The target is a bacterial DUF1877 family protein, and the binder is a 73-residue minibinder.

Target sequence: MGMIGLFKKMTEEEVERYRDGDDFPYDAVDCDIDKSWELIHYLLTGDIADGEPPLGYVIPLCDEVEHVERATMAAILTPLQVKAAADGLAAIDSTAFTDRFDFDAMMADEVYPLREGEVEKELYDYLWQNFCDLKAFYQAAGASGSHVVFEIC

Starting binder sequence: PFYDLEIAKKYSDKSYEEQKKLIKELPTLEAKYELALILFNAIRLGAKGDKEAKREFAKLFNIALPAYDDMAQ

Structures and outcomes alike are computed, not measured: a model judged each change in binding from a predicted interface.

The first variant combined K54R, N62F and Y68L, all on the binder's helix 4, and was predicted to be strongly damaging. In the starting design, Lys54 formed salt bridges with the target's Asp50 and Asp63, Asn62 hydrogen-bonded to Glu38, and Tyr68 lay against Met3. Arg54 kept both salt bridges, and Leu68 kept Met3. Phe62 instead covered Trp37, Glu38, Ile48 and Tyr112, giving up the polar link to Glu38. That loss may have contributed, but the three replacements cannot be separated. The starting design remained the current lead.

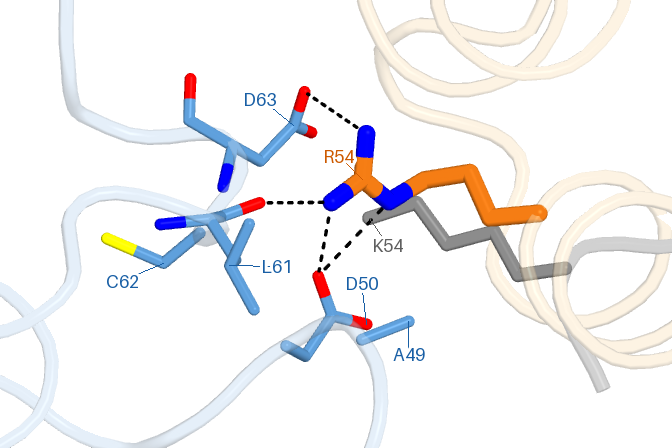
K54R on the binder, with the old side chain in gray, the new one in orange and target residues including Asp50, Leu61 and Asp63 in blue. The close-ups each come from a single predicted structure, whose polar contacts are dashed; the text goes by what most predictions agree on, which may be fewer bonds.

The next variant carried L37M on helix 3 with F61Y and N62D on helix 4, and it fell far behind the lead in the prediction. Leu37 had rested on the target's Ala71, Thr72 and Met73, Phe61 on Trp37 and Met73, and Asn62 had bonded to Glu38. The model could not place the new complex with confidence, so no new contacts can be read. One possible factor is that Asp62 would bring a negative charge towards Glu38, itself negative. The lead was unchanged.

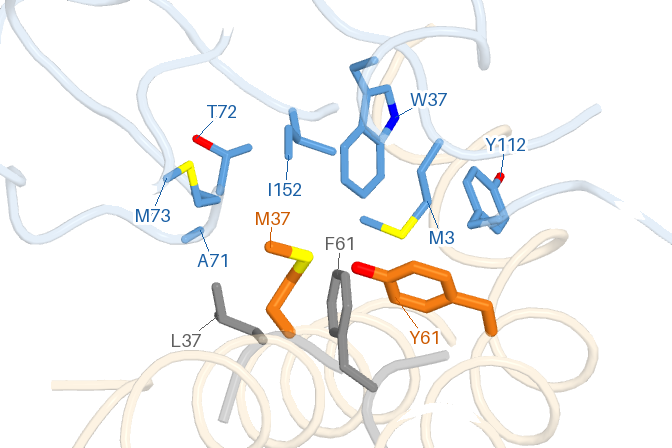
L37M and F61Y on the binder, near the target's Trp37, Ala71, Thr72 and Met73.

K54R returned in a variant with N62A and Q73D, the last at the binder's C-terminal end. The modelled interaction became much weaker. Arginine preserves the positive charge facing Asp50 and Asp63, whereas alanine cannot replace the hydrogen bond from Asn62 to Glu38. Gln73 had made only marginal contact with Met1. Again the predicted placement was too uncertain to show what the new residues did, and the blame cannot be divided. The starting design stayed in the lead.

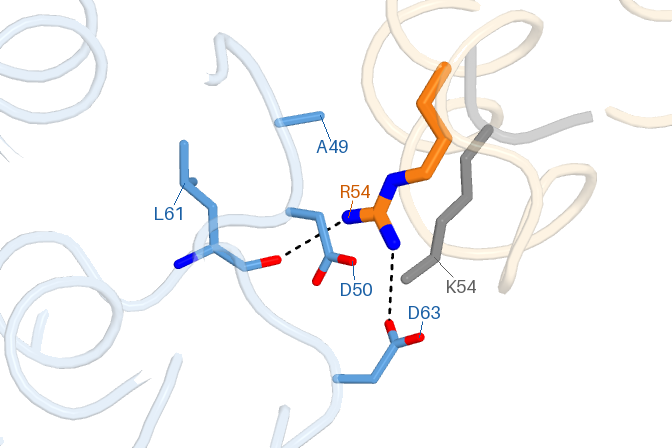
K54R on the binder, beside the target's Asp50, Leu61 and Asp63.

K54E, L65F and A72R, three replacements along helix 4, were together predicted to be strongly damaging. Lys54 had paired with two target aspartates, so glutamate there would put like charges together, a likely handicap. Leu65 had filled a site formed by Met3, Trp37 and Tyr112, and Ala72 had touched Met1. With no reliable placement for the new complex, the effects of Phe65 and Arg72 remain unknown. This variant was not carried forward.

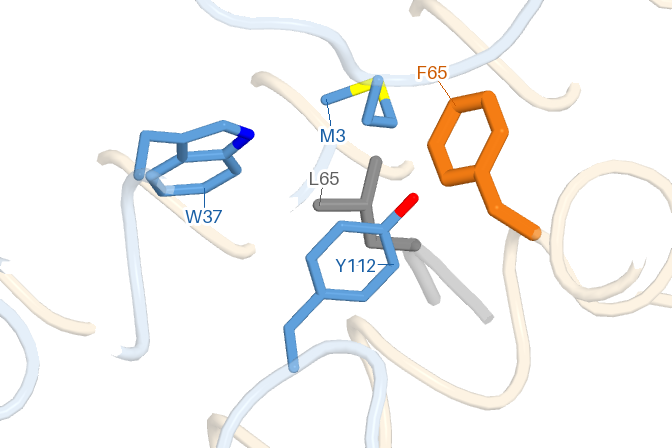
L65F on the binder, facing the target's Met3, Trp37 and Tyr112.

The variant with F2L in the N-terminal loop and A58S and L65W on helix 4 came out far behind in the prediction. Leu2 kept its predecessor's contacts with Glu69, Arg70 and Ala71. Ser58 still met Ile48 but no longer Ala49. Trp65 held Met3 and Tyr112, adding a hydrogen bond to the latter, but lost Trp37. These modest losses do not by themselves account for so large a drop, and the lead did not change.

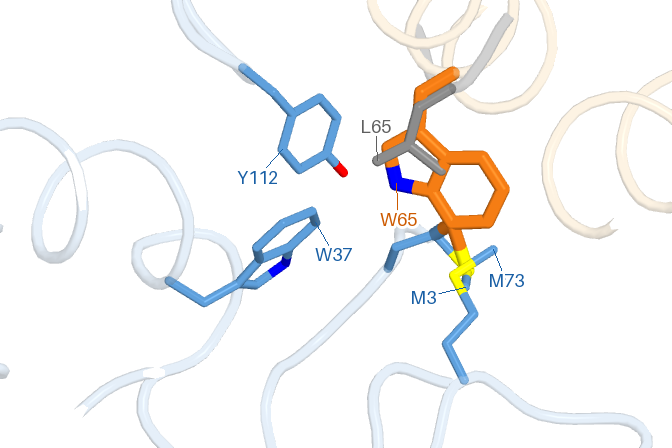
L65W on the binder, among the target's Met3, Trp37, Met73 and Tyr112.

Y16K, a single replacement on helix 2, came out far ahead in the prediction and became the current lead. Tyr16 had hydrogen-bonded to the target's Glu110. Lys16 showed no steady contact in this model, although its positive charge suits an acidic neighbor, which may be part of the reason. Elsewhere, the binder's Tyr33 gained contact with Met73, and Arg44 gained a hydrogen bond to the backbone of Ala49.

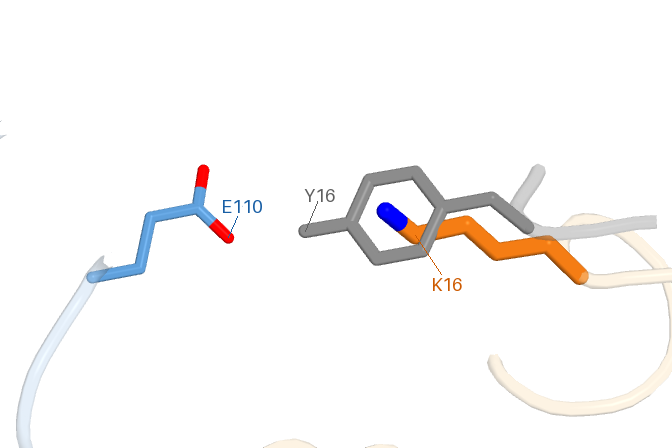
Y16K on the binder, near the target's Glu110.

On that new lead, F61Y alone was predicted to be tolerated, with essentially no change. Tyr61 occupied the same place on helix 4 as Phe61, against the target's Trp37 and Met73. Both side chains are aromatic and similar in size, which probably explains the neutral result. Two contacts at Tyr33 and Arg44 disappeared without visible cost. The lead kept Phe61.

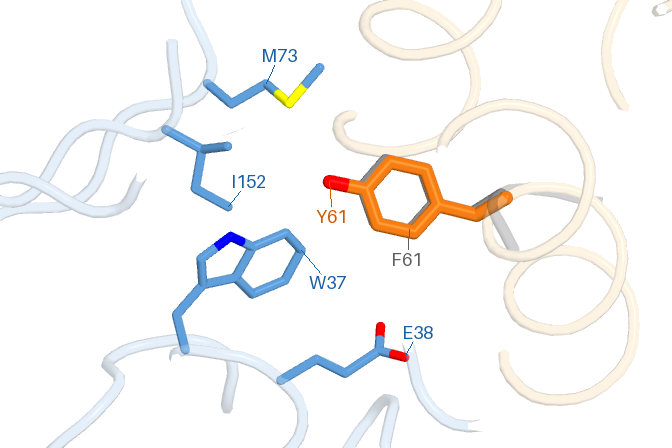
F61Y on the binder, near the target's Trp37, Glu38, Met73 and Ile152.

R44G, on helix 3, left the modelled interaction about as strong as before. Arg44 had lain against the target's Leu61 and His67 and hydrogen-bonded to the backbone of Ala49; Gly44, with no side chain to offer, only grazed His67. New contacts at Phe40, Lys54 and Asn62 may have compensated. The arginine's contacts therefore seemed to be worth little overall, and Arg44 stayed in the lead.

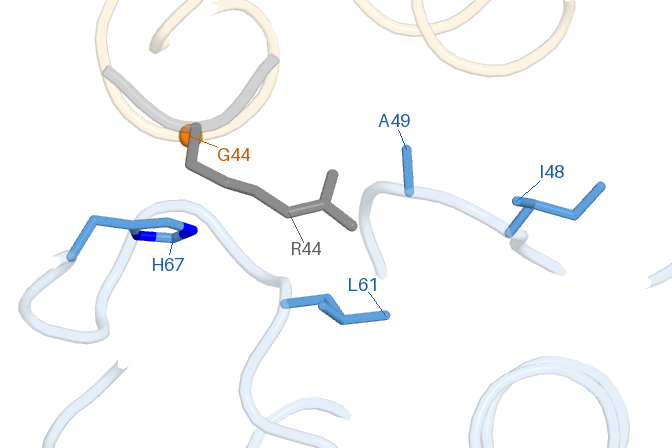
R44G on the binder, near the target's Ile48, Ala49, Leu61 and His67.

At the same position, R44H was predicted to be advantageous by a plain margin, and it joined Y16K in the current lead. His44 still covered Leu61 and His67, but its hydrogen bond went to the backbone of Leu61 instead of Ala49. That is an exchange of one polar contact for another, so the contacts alone do not clearly explain the gain.

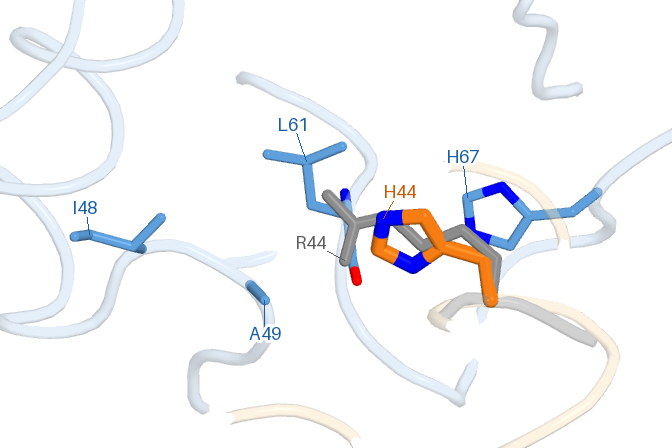
R44H on the binder, near the target's Ile48, Ala49, Leu61 and His67.

F2Y, in the N-terminal loop, made no appreciable difference to the prediction. Tyr2 touched the same target residues as Phe2: Glu69, Arg70 and Ala71. The added hydroxyl found no recorded partner, so a preserved aromatic surface is the simplest reading of the result. Phe2 was retained.

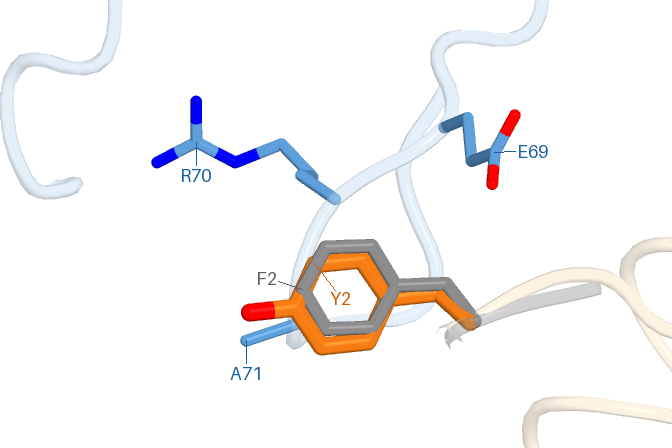
F2Y on the binder, beside the target's Glu69, Arg70 and Ala71.

F61L was also predicted to be tolerated, even though Leu61 lost steady contact with the target's Trp37 and Met73. Lys54 gained a hydrogen bond to the backbone of Ala49, which may have offset the loss. Position 61 thus appeared forgiving: neither an aromatic ring nor its contacts seemed essential there. The current lead was unaltered.

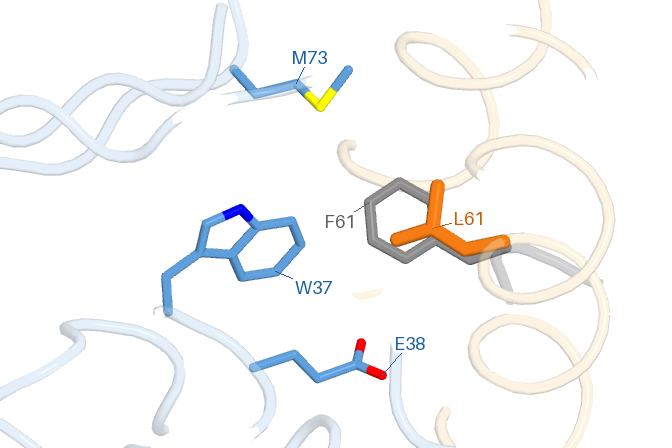
F61L on the binder, near the target's Trp37, Glu38 and Met73.

The variant joining S12A on helix 1, F40Y on helix 3 and P66L on helix 4 came out plainly ahead, and all three replacements entered the lead. Position 12 had no steady target contact before or after. Phe40 had rested on Leu61, Met73 and Ile152; Tyr40 gave up Leu61 but hydrogen-bonded to His67 and to the backbone of Ala74. Pro66 had touched only Tyr112, whereas Leu66 also reached Pro113 and Arg115, with its own backbone bonding to Arg115. The added polar and nonpolar contacts probably helped, but the shares of the three cannot be told apart.

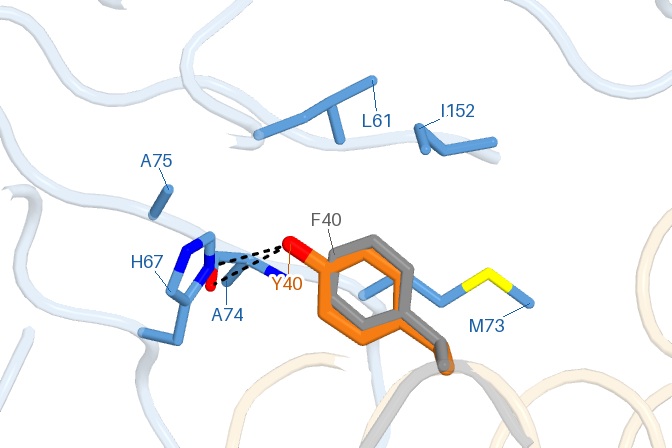
F40Y on the binder, near the target's Leu61, His67, Met73, Ala74 and Ile152.

F2H, A58L and L65I were then introduced together, and the modelled interaction became plainly weaker. His2 kept only a marginal contact with Glu69, losing the broader surface that Phe2 had covered. Leu58 touched both Ile48 and Ala49, and Ile65 held all three of Leu65's partners, Met3, Trp37 and Tyr112. The reduced contact at position 2 is a plausible weakness, though not an isolated one. None of the three was adopted.

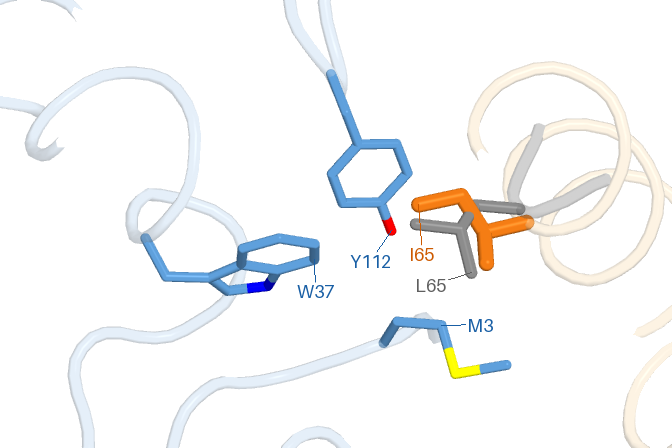
L65I on the binder, facing the target's Met3, Trp37 and Tyr112.

G49I, a lone replacement in the loop before helix 4, was predicted to be damaging by a plain margin. Gly49 had made a backbone hydrogen bond to the target's Asp63; Ile49 made no steady contact. Neighboring Lys48 also lost its packing against Asp63, and Tyr40 its bond to the backbone of Ala74. The bulkier side chain probably suited this loop poorly. Glycine stayed.

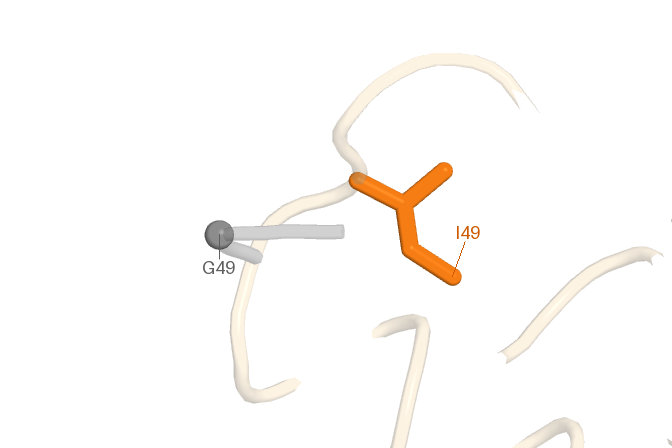
G49I, with the old binder laid onto the new pose and no target residue close enough to be drawn.

L66M, on helix 4, came out level with the lead. Met66 covered the same target residues as Leu66, namely Tyr112, Pro113 and Arg115, but the backbone hydrogen bond to Arg115 was gone. Both side chains are nonpolar and of similar size, which fits the neutral outcome. Leu66 remained in place.

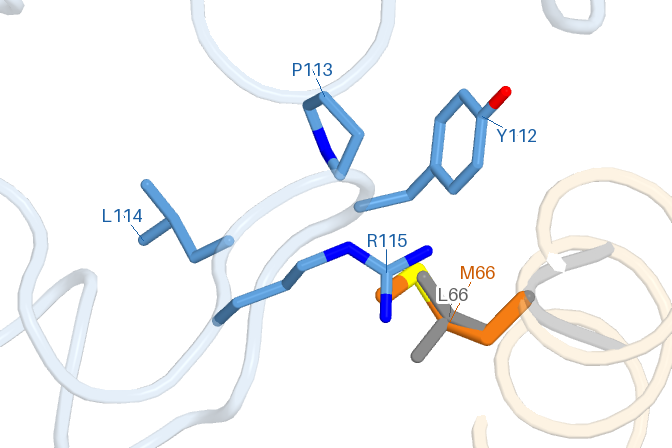
L66M on the binder, near the target's Tyr112, Pro113, Leu114 and Arg115.

H44R restored the original arginine in the updated background, and the prediction hardly moved. Arg44 touched Leu61 and His67 as His44 had, and it hydrogen-bonded to the backbones of both Ala49 and Leu61. Against that, Tyr40 lost its bond to His67. Histidine's earlier advantage therefore seemed to depend on the rest of the design. His44 was kept.

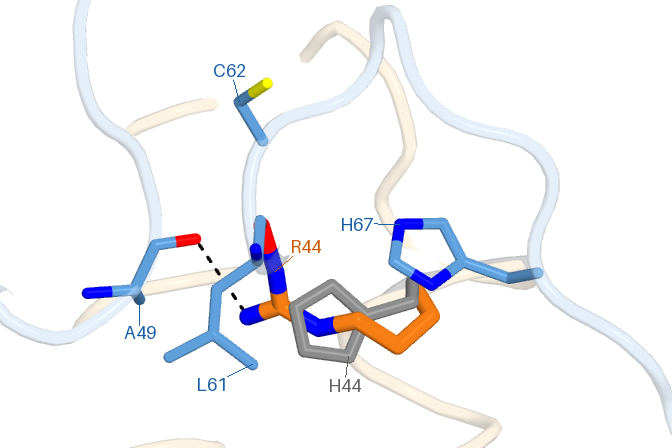
H44R on the binder, near the target's Ala49, Leu61 and His67.

D70E, near the end of helix 4, was likewise predicted to be tolerated. Asp70 had formed a salt bridge with the target's Arg115, while Glu70, though equally acidic, scarcely reached it. Leu66 also lost its contacts with Arg115. That no penalty followed suggests these links contributed little to the prediction. Asp70 stayed.

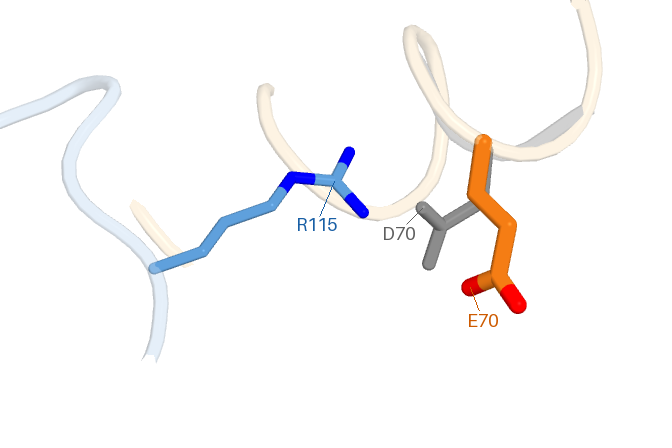
D70E on the binder, beside the target's Arg115.

The overall best was therefore the lead carrying Y16K, R44H, S12A, F40Y and P66L, predicted to be far ahead of the starting design. In its final model, Lys16 does form a salt bridge with Glu110.

Final binder sequence: PFYDLEIAKKYADKSKEEQKKLIKELPTLEAKYELALILYNAIHLGAKGDKEAKREFAKLFNIALLAYDDMAQ

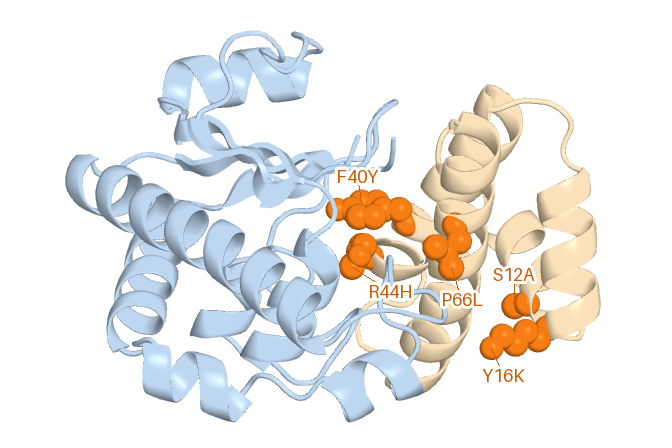
The whole final complex, with the target in pale blue, the binder in pale orange and the side chains that differ from the start as orange spheres.

What the predictions favor for this target is a mostly nonpolar face with polar groups at particular points. Position 2 favors an aromatic side chain: phenylalanine and tyrosine were equivalent against Glu69, Arg70 and Ala71, while leucine and histidine appeared only in losing combinations. Leucine is the safest choice at 37, facing Ala71 to Met73, and at 65, among Met3, Trp37 and Tyr112, though their alternatives were never tested alone. Position 66 accepts leucine or methionine over Tyr112 and Pro113. Position 61 tolerates phenylalanine, tyrosine or leucine.

Among the polar positions, lysine at 16 has the clearest support, gained by itself near Glu110. Lysine at 54 suits Asp50 and Asp63; glutamate there risks repulsion, and arginine failed only in company, so it is not ruled out. Asparagine at 62 is worth keeping opposite Glu38, since phenylalanine, aspartate and alanine all occurred in losing combinations. Tyrosine at 40 combines nonpolar contact with hydrogen bonds, but its benefit came with two other replacements. Position 44 is permissive, and an acid at 70 is adequate even without a firm salt bridge.

The clearest thing to avoid is a bulky side chain at 49, where glycine sits beside Asp63. Small alanine at 58, against Ile48, is also the cautious choice, although serine and leucine were tried there only alongside other changes.